A minibinder against the HIT family protein of Stecheria intestinalis

Target sequence: MCVFCDIIDHKIPSKVVYEDENVLAILDISQLTYGHTIVMPKKHVRNFVEADEETIEQVMHVVHMLAGQIMKNTGAGGVNVITNCGAAAGQSVDHLHFHIIPRYGKDDGFGFRETPTKQDLDEVLAKVTAK

Starting binder sequence: GKKPTKEEIEYFEEQLELQADNAYELLKEYAKKKGKSEEKLEKAYKKAYKEVKEWFLKNNLKKYLKNKPQLSEKMAYLILFAMVKFLNQ

Co-folded model of the target and the binder:
């Protein structure tokens, strides 16, 4: 049903980076960069937008601690902390998880394709702030 | 969508093989603890690779090729799930 729930329940093995009553962090098997880690609540919630505040607080506490620890221990010059909400954003597992992706410079093989767009910022502001 | 090019299919197969190899290495100790032979794990690898490749071909591989982070994550965890399934059959 959910691969991360199966990993949390120890039905599928993983390399555990951190675990407590509410949170599991494992090495991502893809290792998009060296040290690539994912952090997830043990409670099944679909993504960041749908999650309750308590779950977010529990997970983000661990993300904060591990991002610093991983950056120090791997010698990375920085980290990306990413969570994808919805298929358009690249979400492919419907269980909230944060990627911690260590960065080692421009040639580390990870990146986003970005193209700025031309927008009327007053119109964008009105849309974003509409109630 | 159009059908993937030959080059796109080769890229996909290379990436899927890398993900499958990673899952296989992760599962070596798991298989041993479960009393499964290396031969059984090798069979699970082959079945999982075939099943996941067919899934992508039937489910708009071209779309995933345009979003490589989504492709990478889906390959990784779909192949891991499938390999465990076949290993435990």
């Amino acid at each position: 049903m959910c691969v991360f729930c199966d990993i949390i329940d120890h039905k599928i093995p993983s390399k555990v980076v951190y675990e407590d009553e509410n949170v599991l962090a494992i090495l991502d098997i893809s290792q998009l960069t060296y040290g690539h880690t994912i952090v997830m609540p043990k409670k099944h919630v679909r993504n960041f937008v749908e999650a309750d505040e308590e779950t977010i607080e529990q997970v983000m506490h661990v993300v904060h601690m591990l991002a610093g620890q991983i950056m120090k221990n791997t010698g990375a010059g920085g980290v990306n902390v990413i969570t994808n909400c919805g298929a358009a954003a690249g979400q492919s597992v419907d269980h909230l998880h944060f990627h911690i992706i260590p960065r080692y410079g421009k040639d580390d093989g990870f990146g986003f394709r970005e193209t700025p767009t031309k927008q009327d910022l007053d119109e964008v502001l009105a849309k974003v702030t509409a109630k | 969508g159009k059908k993937p090019t030959k080059e796109e299919i080769e890229y996909f197969e290379e990436q899927l093989e890398l993900q499958a190899d990673n899952a296989y290495e992760l599962l070596k100790e798991y298989a041993k603890k479960k009393g499964k032979s290396e031969e059984k794990l090798e069979k699970a690898y082959k079945k999982a690779y075939k099943e996941v490749k067919e899934w992508f071909l039937k489910n708009n591989l071209k779309k995933y090729l345009k979003n490589k982070p989504q492709l990478s994550e889906k390959m990784a965890y779909l192949i891991l799930f499938a390999m465990v399934k076949f290993l435990n059959q």

The site combined hydrophobic target residues (Val3, Phe4, Ile12, Pro13 and Ile29) with a polar patch (Asp28, Ser30, Ser92, His97 and His99). The 89-residue binder met it with helix 1, helix 4 and the loop leading into helix 4. Structures and binding changes alike came from a predictive model, and none was measured. Each design was made from the best one so far, called the reference, and compared with it.

Tyrosine in place of Gln19, on binder helix 1, was annotated as reducing predicted affinity. The glutamine had touched target Ser30 and hydrogen-bonded to it, whereas the tyrosine only touched it. Binder Tyr77 also lost its hydrogen bond to the backbone of target Ile29. The ring may have been too bulky here, and a new salt bridge from binder Glu29 to target Lys15 did not make up for it.

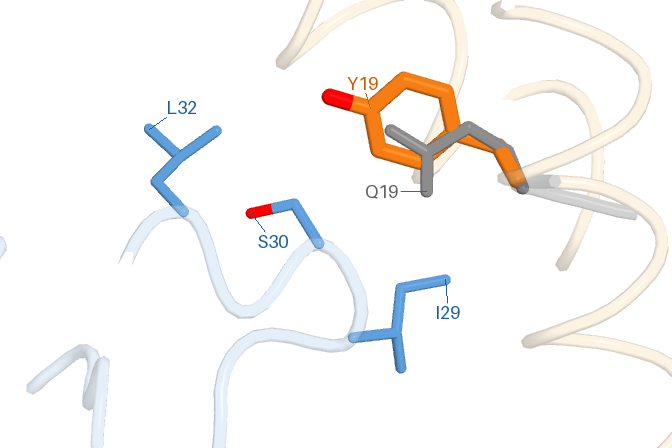
Tyrosine in place of Gln19 near target Ile29, Ser30 and Leu32, with the old side chain gray, the new one orange and the target's residues blue. These views use one predicted model apiece and draw its polar contacts as dashes; some don't hold up in repeat predictions, and the text doesn't count them.

Once leucine was put in place of Lys74, on helix 4, the binder was expected to grip the target about as tightly as the reference did. Both side chains rested against target Ser92, which suggested that this contact did not need the lysine's charge. The lysine stayed.

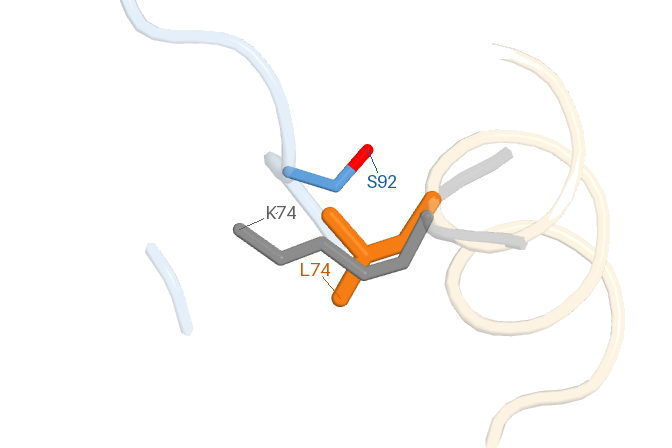
Leucine in place of Lys74, beside target Ser92.

Judged against the reference, the design with methionine in place of Leu80, on helix 4, had a looser predicted hold. The leucine had lain against target Ile12 and Ile29, while the methionine reached only Ile29. Binder Tyr77 also shifted from target Phe4 toward Val93. Methionine is hydrophobic too, so its longer shape was the likelier problem.

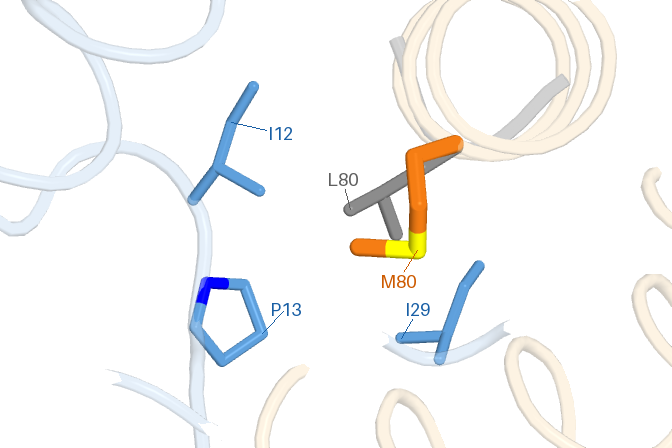
Methionine in place of Leu80, with target Ile12, Pro13 and Ile29.

The model estimated that arginine in place of Leu80 greatly diminished binding. It could not place this binder reliably, so there were no new contacts to read. A long, charged side chain was probably a poor match for target Ile12 and Ile29, which offer nothing to pair with a charge.

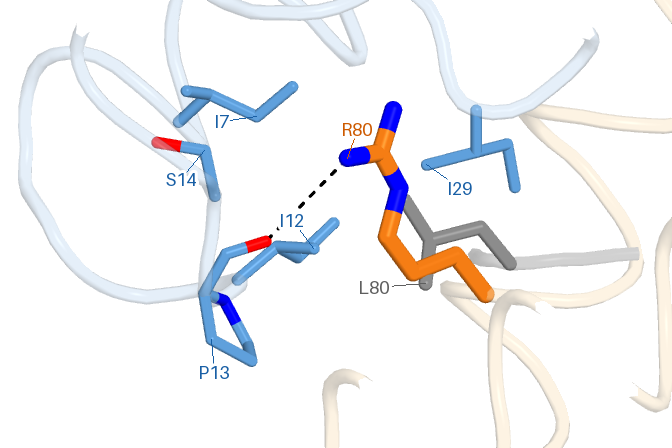
Arginine in place of Leu80, among target Ile7, Ile12, Pro13 and Ile29.

With methionine in place of Tyr77, on helix 4, the binder was predicted to bind less strongly. The tyrosine had covered target Val3, Phe4, Asp28 and Ile29, with hydrogen bonds to Asp28 and the Ile29 backbone. The methionine, which has neither ring nor hydroxyl, touched only target Val3 and Val93, although these differences alone did not establish the cause.

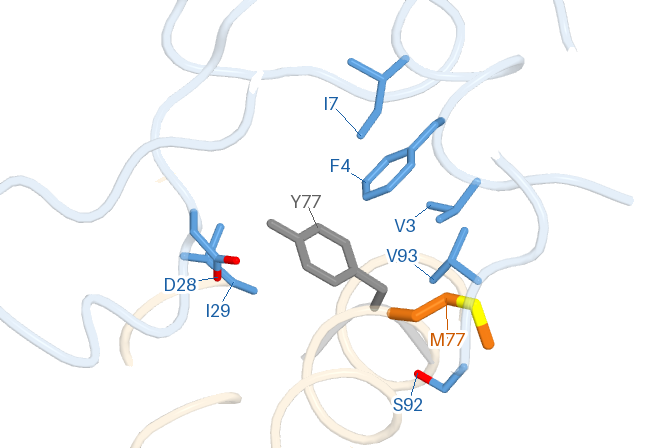
Methionine in place of Tyr77, with target Val3, Phe4, Asp28, Ile29 and Val93.

Phenylalanine in place of Gln70, in the loop before helix 4, was annotated as enhancing predicted affinity. The glutamine had lain against target Gly90 and hydrogen-bonded to the backbone of target Gln91. The phenylalanine instead settled into a largely hydrophobic pocket formed by target Leu32, Ile82, Asn84, His99, Ile101 and Phe110. Burying a ring there apparently outweighed the lost hydrogen bond, and this design became the reference.

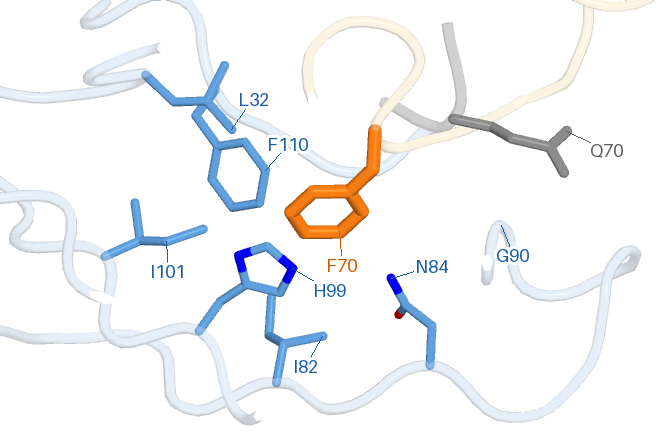
Phenylalanine in place of Gln70, with target Leu32, Ile82, Asn84, His99, Ile101 and Phe110.

Once lysine was put in place of Leu27, phenylalanine in place of Tyr30 and lysine in place of Leu80, the binder was expected to grip far more loosely than the reference. No dependable bound structure emerged. Binder Leu27 and Tyr30, on helix 1, had rested on target Pro13, and Leu80 on target Ile12 and Ile29. Charges facing these nonpolar surfaces were a plausible cause, but the changes could not be separated.

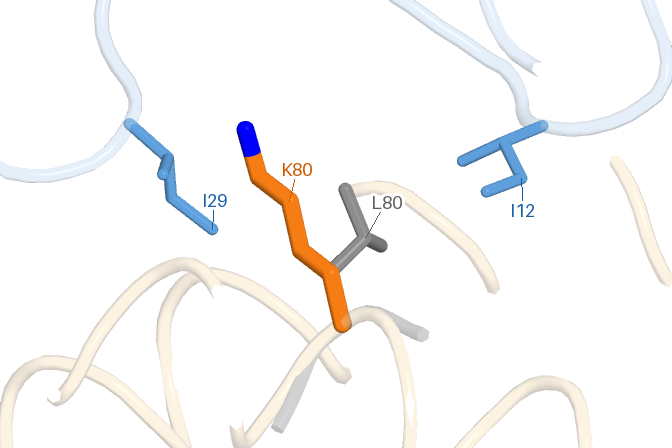
Lysine in place of Leu80, with target Ile12 and Ile29.

Judged against the reference, the design with glutamate in place of Tyr77 had a predicted hold neither firmer nor looser, and the tyrosine was kept. Like the earlier methionine, the glutamate touched only target Val3 and Val93 and gave up the tyrosine's hydrogen bonds, so these contacts did not explain the differing outcomes. Binder Phe70 was now present and may have cushioned the loss, as may new contacts from binder Leu80 to target Val3 and binder Phe81 to target Ile12.

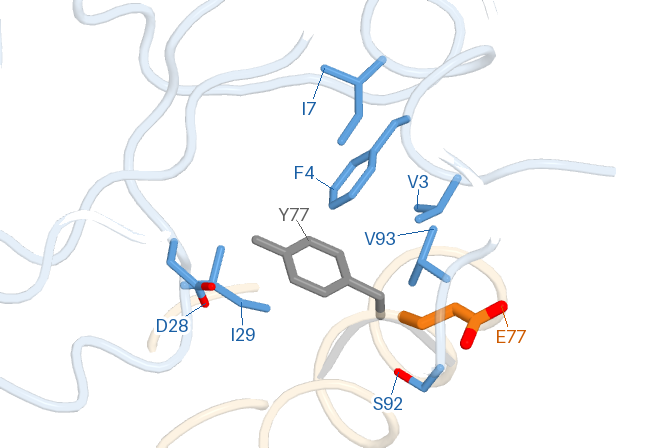
Glutamate in place of Tyr77, with target Val3, Phe4, Asp28, Ile29 and Val93.

The model estimated that tryptophan in place of Ala76, on helix 4, diminished binding. The alanine had touched only target Ile29. The tryptophan also reached target Phe4, Asp28 and Ile38 and hydrogen-bonded to Asp28, but binder Tyr77 lost its contact with Phe4. The large ring seemed to compete with its neighbour for space, so broader contact did not mean a better fit.

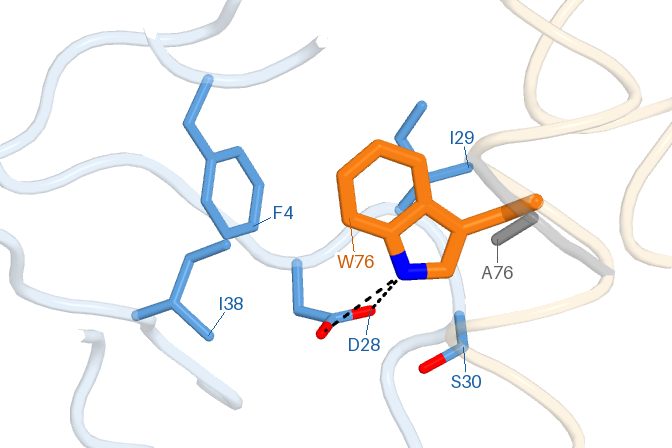
Tryptophan in place of Ala76, with target Phe4, Asp28, Ile29 and Ile38.

With lysine in place of Glu73, on helix 4, the binder was predicted to bind less strongly. The glutamate had hydrogen-bonded to target Ser92, His97 and His99, despite lying near the like charge of target Asp28. The lysine kept only the bond to His97 and touched Asp28 without forming a salt bridge, while binder Tyr77 lost its bond to Asp28. A long, flexible side chain may have fitted this polar patch poorly, even with an apparently complementary charge.

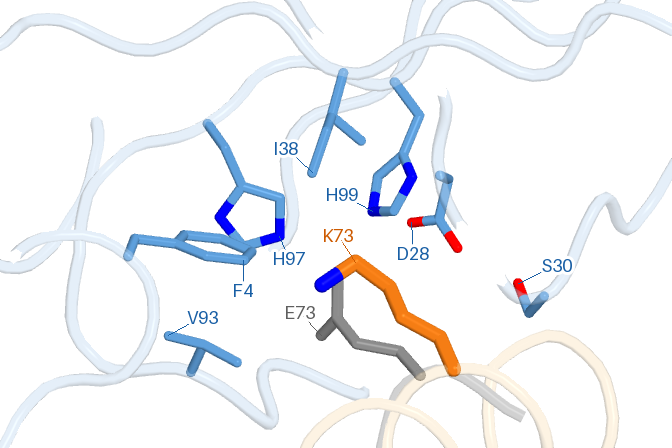
Lysine in place of Glu73, with target Asp28, His97 and His99.

Tyrosine in place of Phe70, proline in place of Lys74 and valine in place of Leu80 were together annotated as sharply reducing predicted affinity. The old contacts, with the target's hydrophobic pocket, Ser92, and Ile12 and Ile29 respectively, gave way to an uncertain placement. Tyrosine could have brought a hydroxyl into the pocket, proline disrupts helices and valine is a weak helix former, but no single change could be blamed.

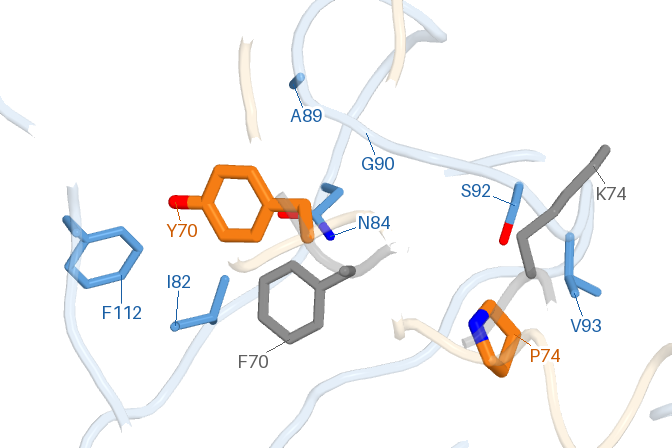
Tyrosine in place of Phe70 and proline in place of Lys74, with target Ile82, Asn84, Gly90 and Ser92.

Once tryptophan was put in place of Gln19, the binder was expected to grip far more loosely than the reference. The glutamine had hydrogen-bonded to target Ser30, whereas the new design had no trustworthy bound arrangement. Together with the tyrosine result, this suggested little room for an aromatic ring at this position.

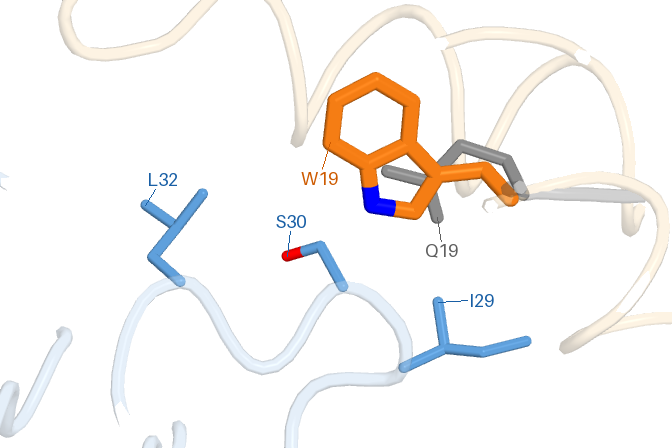
Tryptophan in place of Gln19, near target Ile29, Ser30 and Leu32.

Judged against the reference, the design with alanine in place of Leu80 had about the same predicted hold and was not adopted. The alanine left target Ile12 and only grazed Ile29, while binder Leu26 gained a contact with Ile29. Losing Ile12 was therefore unlikely to be the whole reason methionine had fared poorly. The position seemed to tolerate a shorter side chain more readily than a longer one.

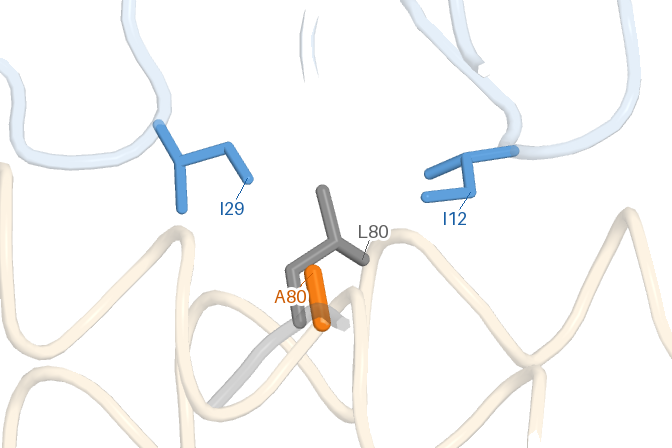
Alanine in place of Leu80, with target Ile12 and Ile29.

The model estimated that valine in place of Tyr30 left binding about unchanged, so the tyrosine stayed. Both residues lay against target Pro13, and a small hydrophobic side chain apparently served as well as a ring. Binder Gln19 lost its hydrogen bond to target Ser30 here, as in several other designs, suggesting that this bond was dispensable.

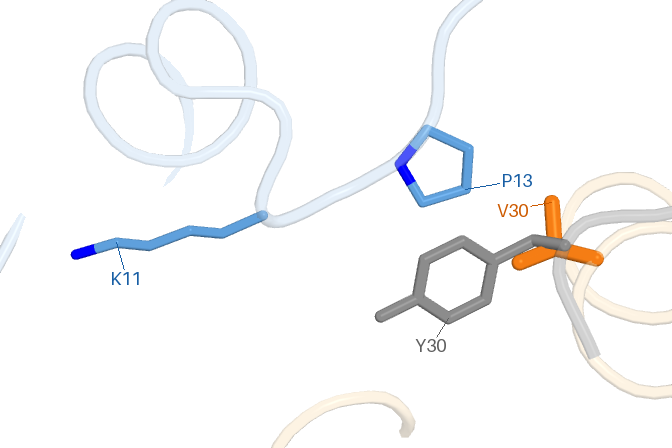
Valine in place of Tyr30, beside target Lys11 and Pro13.

With alanine in place of Val84, on helix 4, the binder was predicted to bind more strongly. The alanine still touched target Ile12, while binder Tyr30 gained contact with target Lys11 and binder Ala76 with target Ser30. The smaller, helix-friendly residue may have let the binder settle closer, although similar shifts had come with no gain in the previous design. This design became the reference.

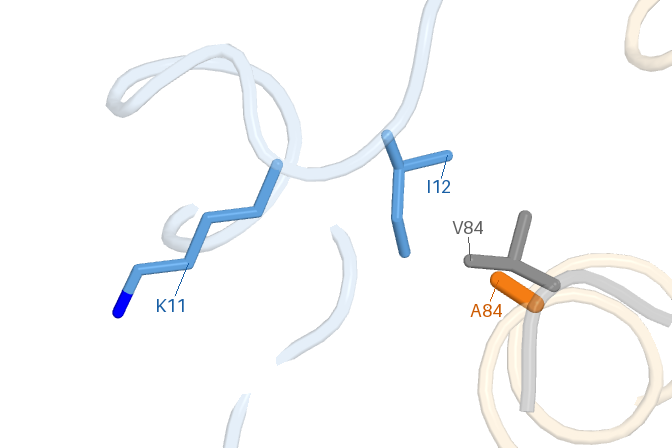
Alanine in place of Val84, beside target Lys11 and Ile12.

Aspartate in place of Glu73 was annotated as neutral for predicted affinity and was not carried forward. The shorter side chain lost the hydrogen bonds to target His97 and His99, kept the one to Ser92 and added one to Ser30. Its charge still lay close to target Asp28. The polar patch seemed to accept more than one pattern of hydrogen bonds.

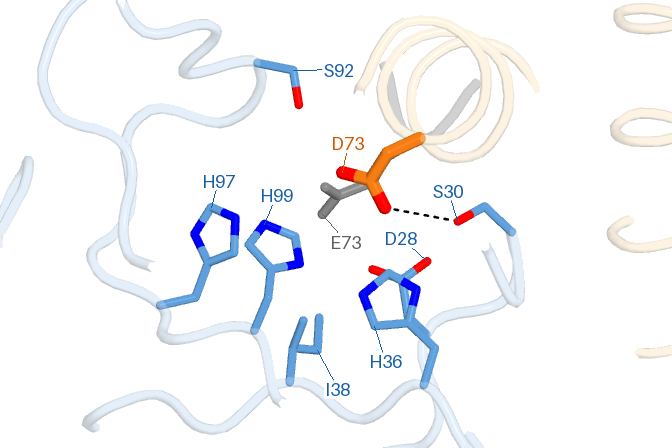
Aspartate in place of Glu73, with target Asp28, Ser30, Ser92, His97 and His99.

Once phenylalanine was put in place of Tyr30, glutamate in place of Pro69 and histidine in place of Glu73, the binder was expected to grip more tightly than the reference. Binder Phe30 stayed against target Lys11 and Pro13, without the tyrosine's hydrogen bond to the Lys11 backbone. In the binder's loop, Pro69 had only brushed target Gly90, whereas Glu69 hydrogen-bonded to the backbone of target Arg113. Binder His73 gave up the bonds to target Ser92 and His99, but bonded to Asp28 and His97 and lay against His99. Relief of the repulsion with Asp28 and the new loop bond were both plausible contributors, though no change was isolated. All three passed into the new reference.

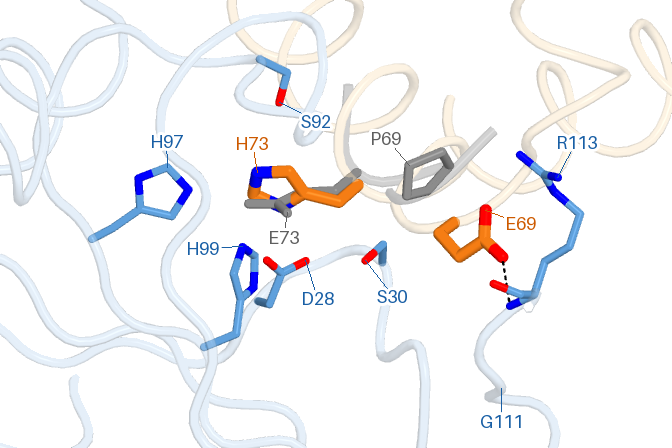
Histidine in place of Glu73 and glutamate in place of Pro69, with target Asp28, His97, His99 and Arg113.

Judged against the reference, the design with alanine in place of Leu78, on helix 4, had a predicted hold neither firmer nor looser. Neither residue made lasting contact with the target, which probably explained the indifference. The leucine was retained.

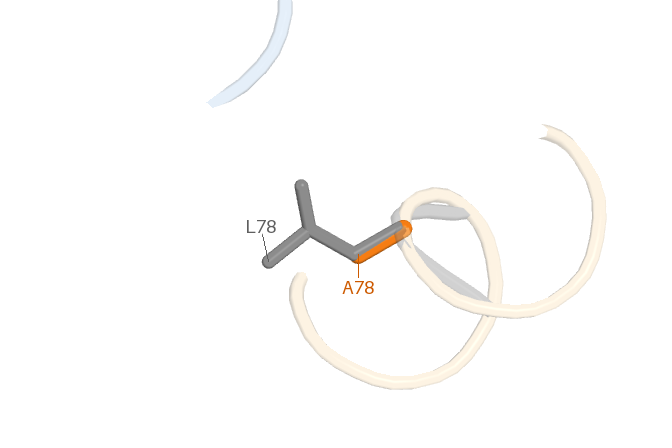
Alanine in place of Leu78, with no target residue close enough to be drawn.

The model estimated that methionine in place of Leu80, now made in the updated reference, again diminished binding. This time the methionine touched both target Ile12 and Ile29, just as the leucine had, so the contacts did not explain the loss. The repeat was consistent with a poor fit for long side chains here.

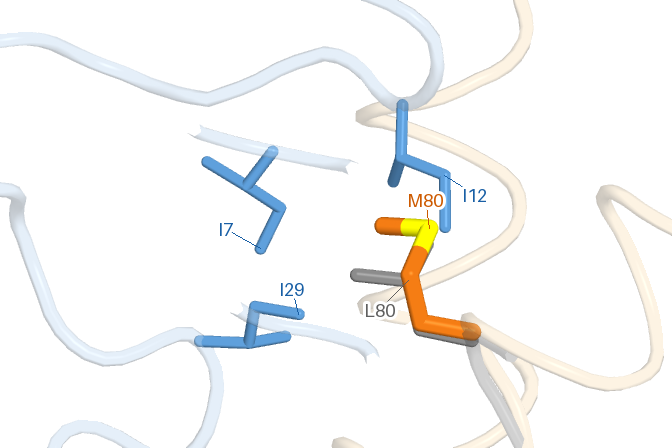
Methionine in place of Leu80, with target Ile7, Ile12 and Ile29.

The best design overall carried Phe30, Glu69, Phe70, His73 and Ala84. It was predicted to bind far better than the starting binder, and its interface was modelled with confidence.

Final binder sequence: GKKPTKEEIEYFEEQLELQADNAYELLKEFAKKKGKSEEKLEKAYKKAYKEVKEWFLKNNLKKYLKNKEFLSHKMAYLILFAMAKFLNQ

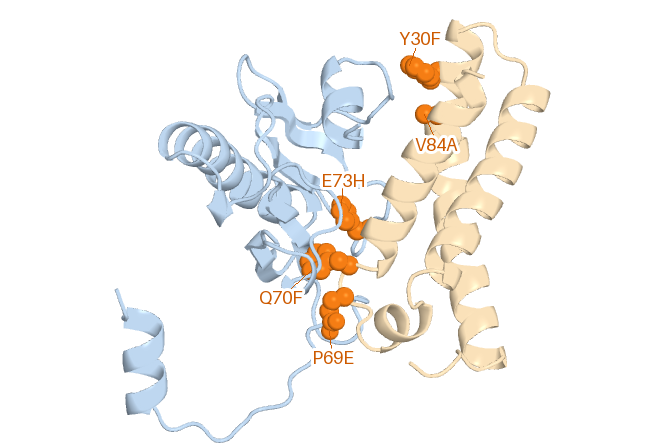
The final complex, with the target pale blue, the binder pale orange and the side chains that differ from the start as orange spheres.

The predictions favored a binder with phenylalanine at position 70, filling the pocket around target Leu32, Ile82, Ile101 and Phe110. At binder position 73 they favored a hydrogen-bonding residue suited to the patch around target Asp28 and His97. Glutamate and aspartate served about equally, and histidine belonged to the best combination, along with binder Glu69 reaching the target backbone at Arg113.

Across target Ile12, Pro13 and Ile29, the predictions favored nonpolar binder residues of modest length: alanine at 76 and 84, leucine or alanine at 80, and the original leucines at 26 and 27. Position 30 accepted valine or an aromatic ring. Binder Tyr77 covered target Val3 and Phe4, though glutamate was tolerated there. The choices to avoid, on these predictions, were aromatic rings at binder position 19, tryptophan at 76, lysine at 73, methionine at 77, and long or positively charged side chains at 80.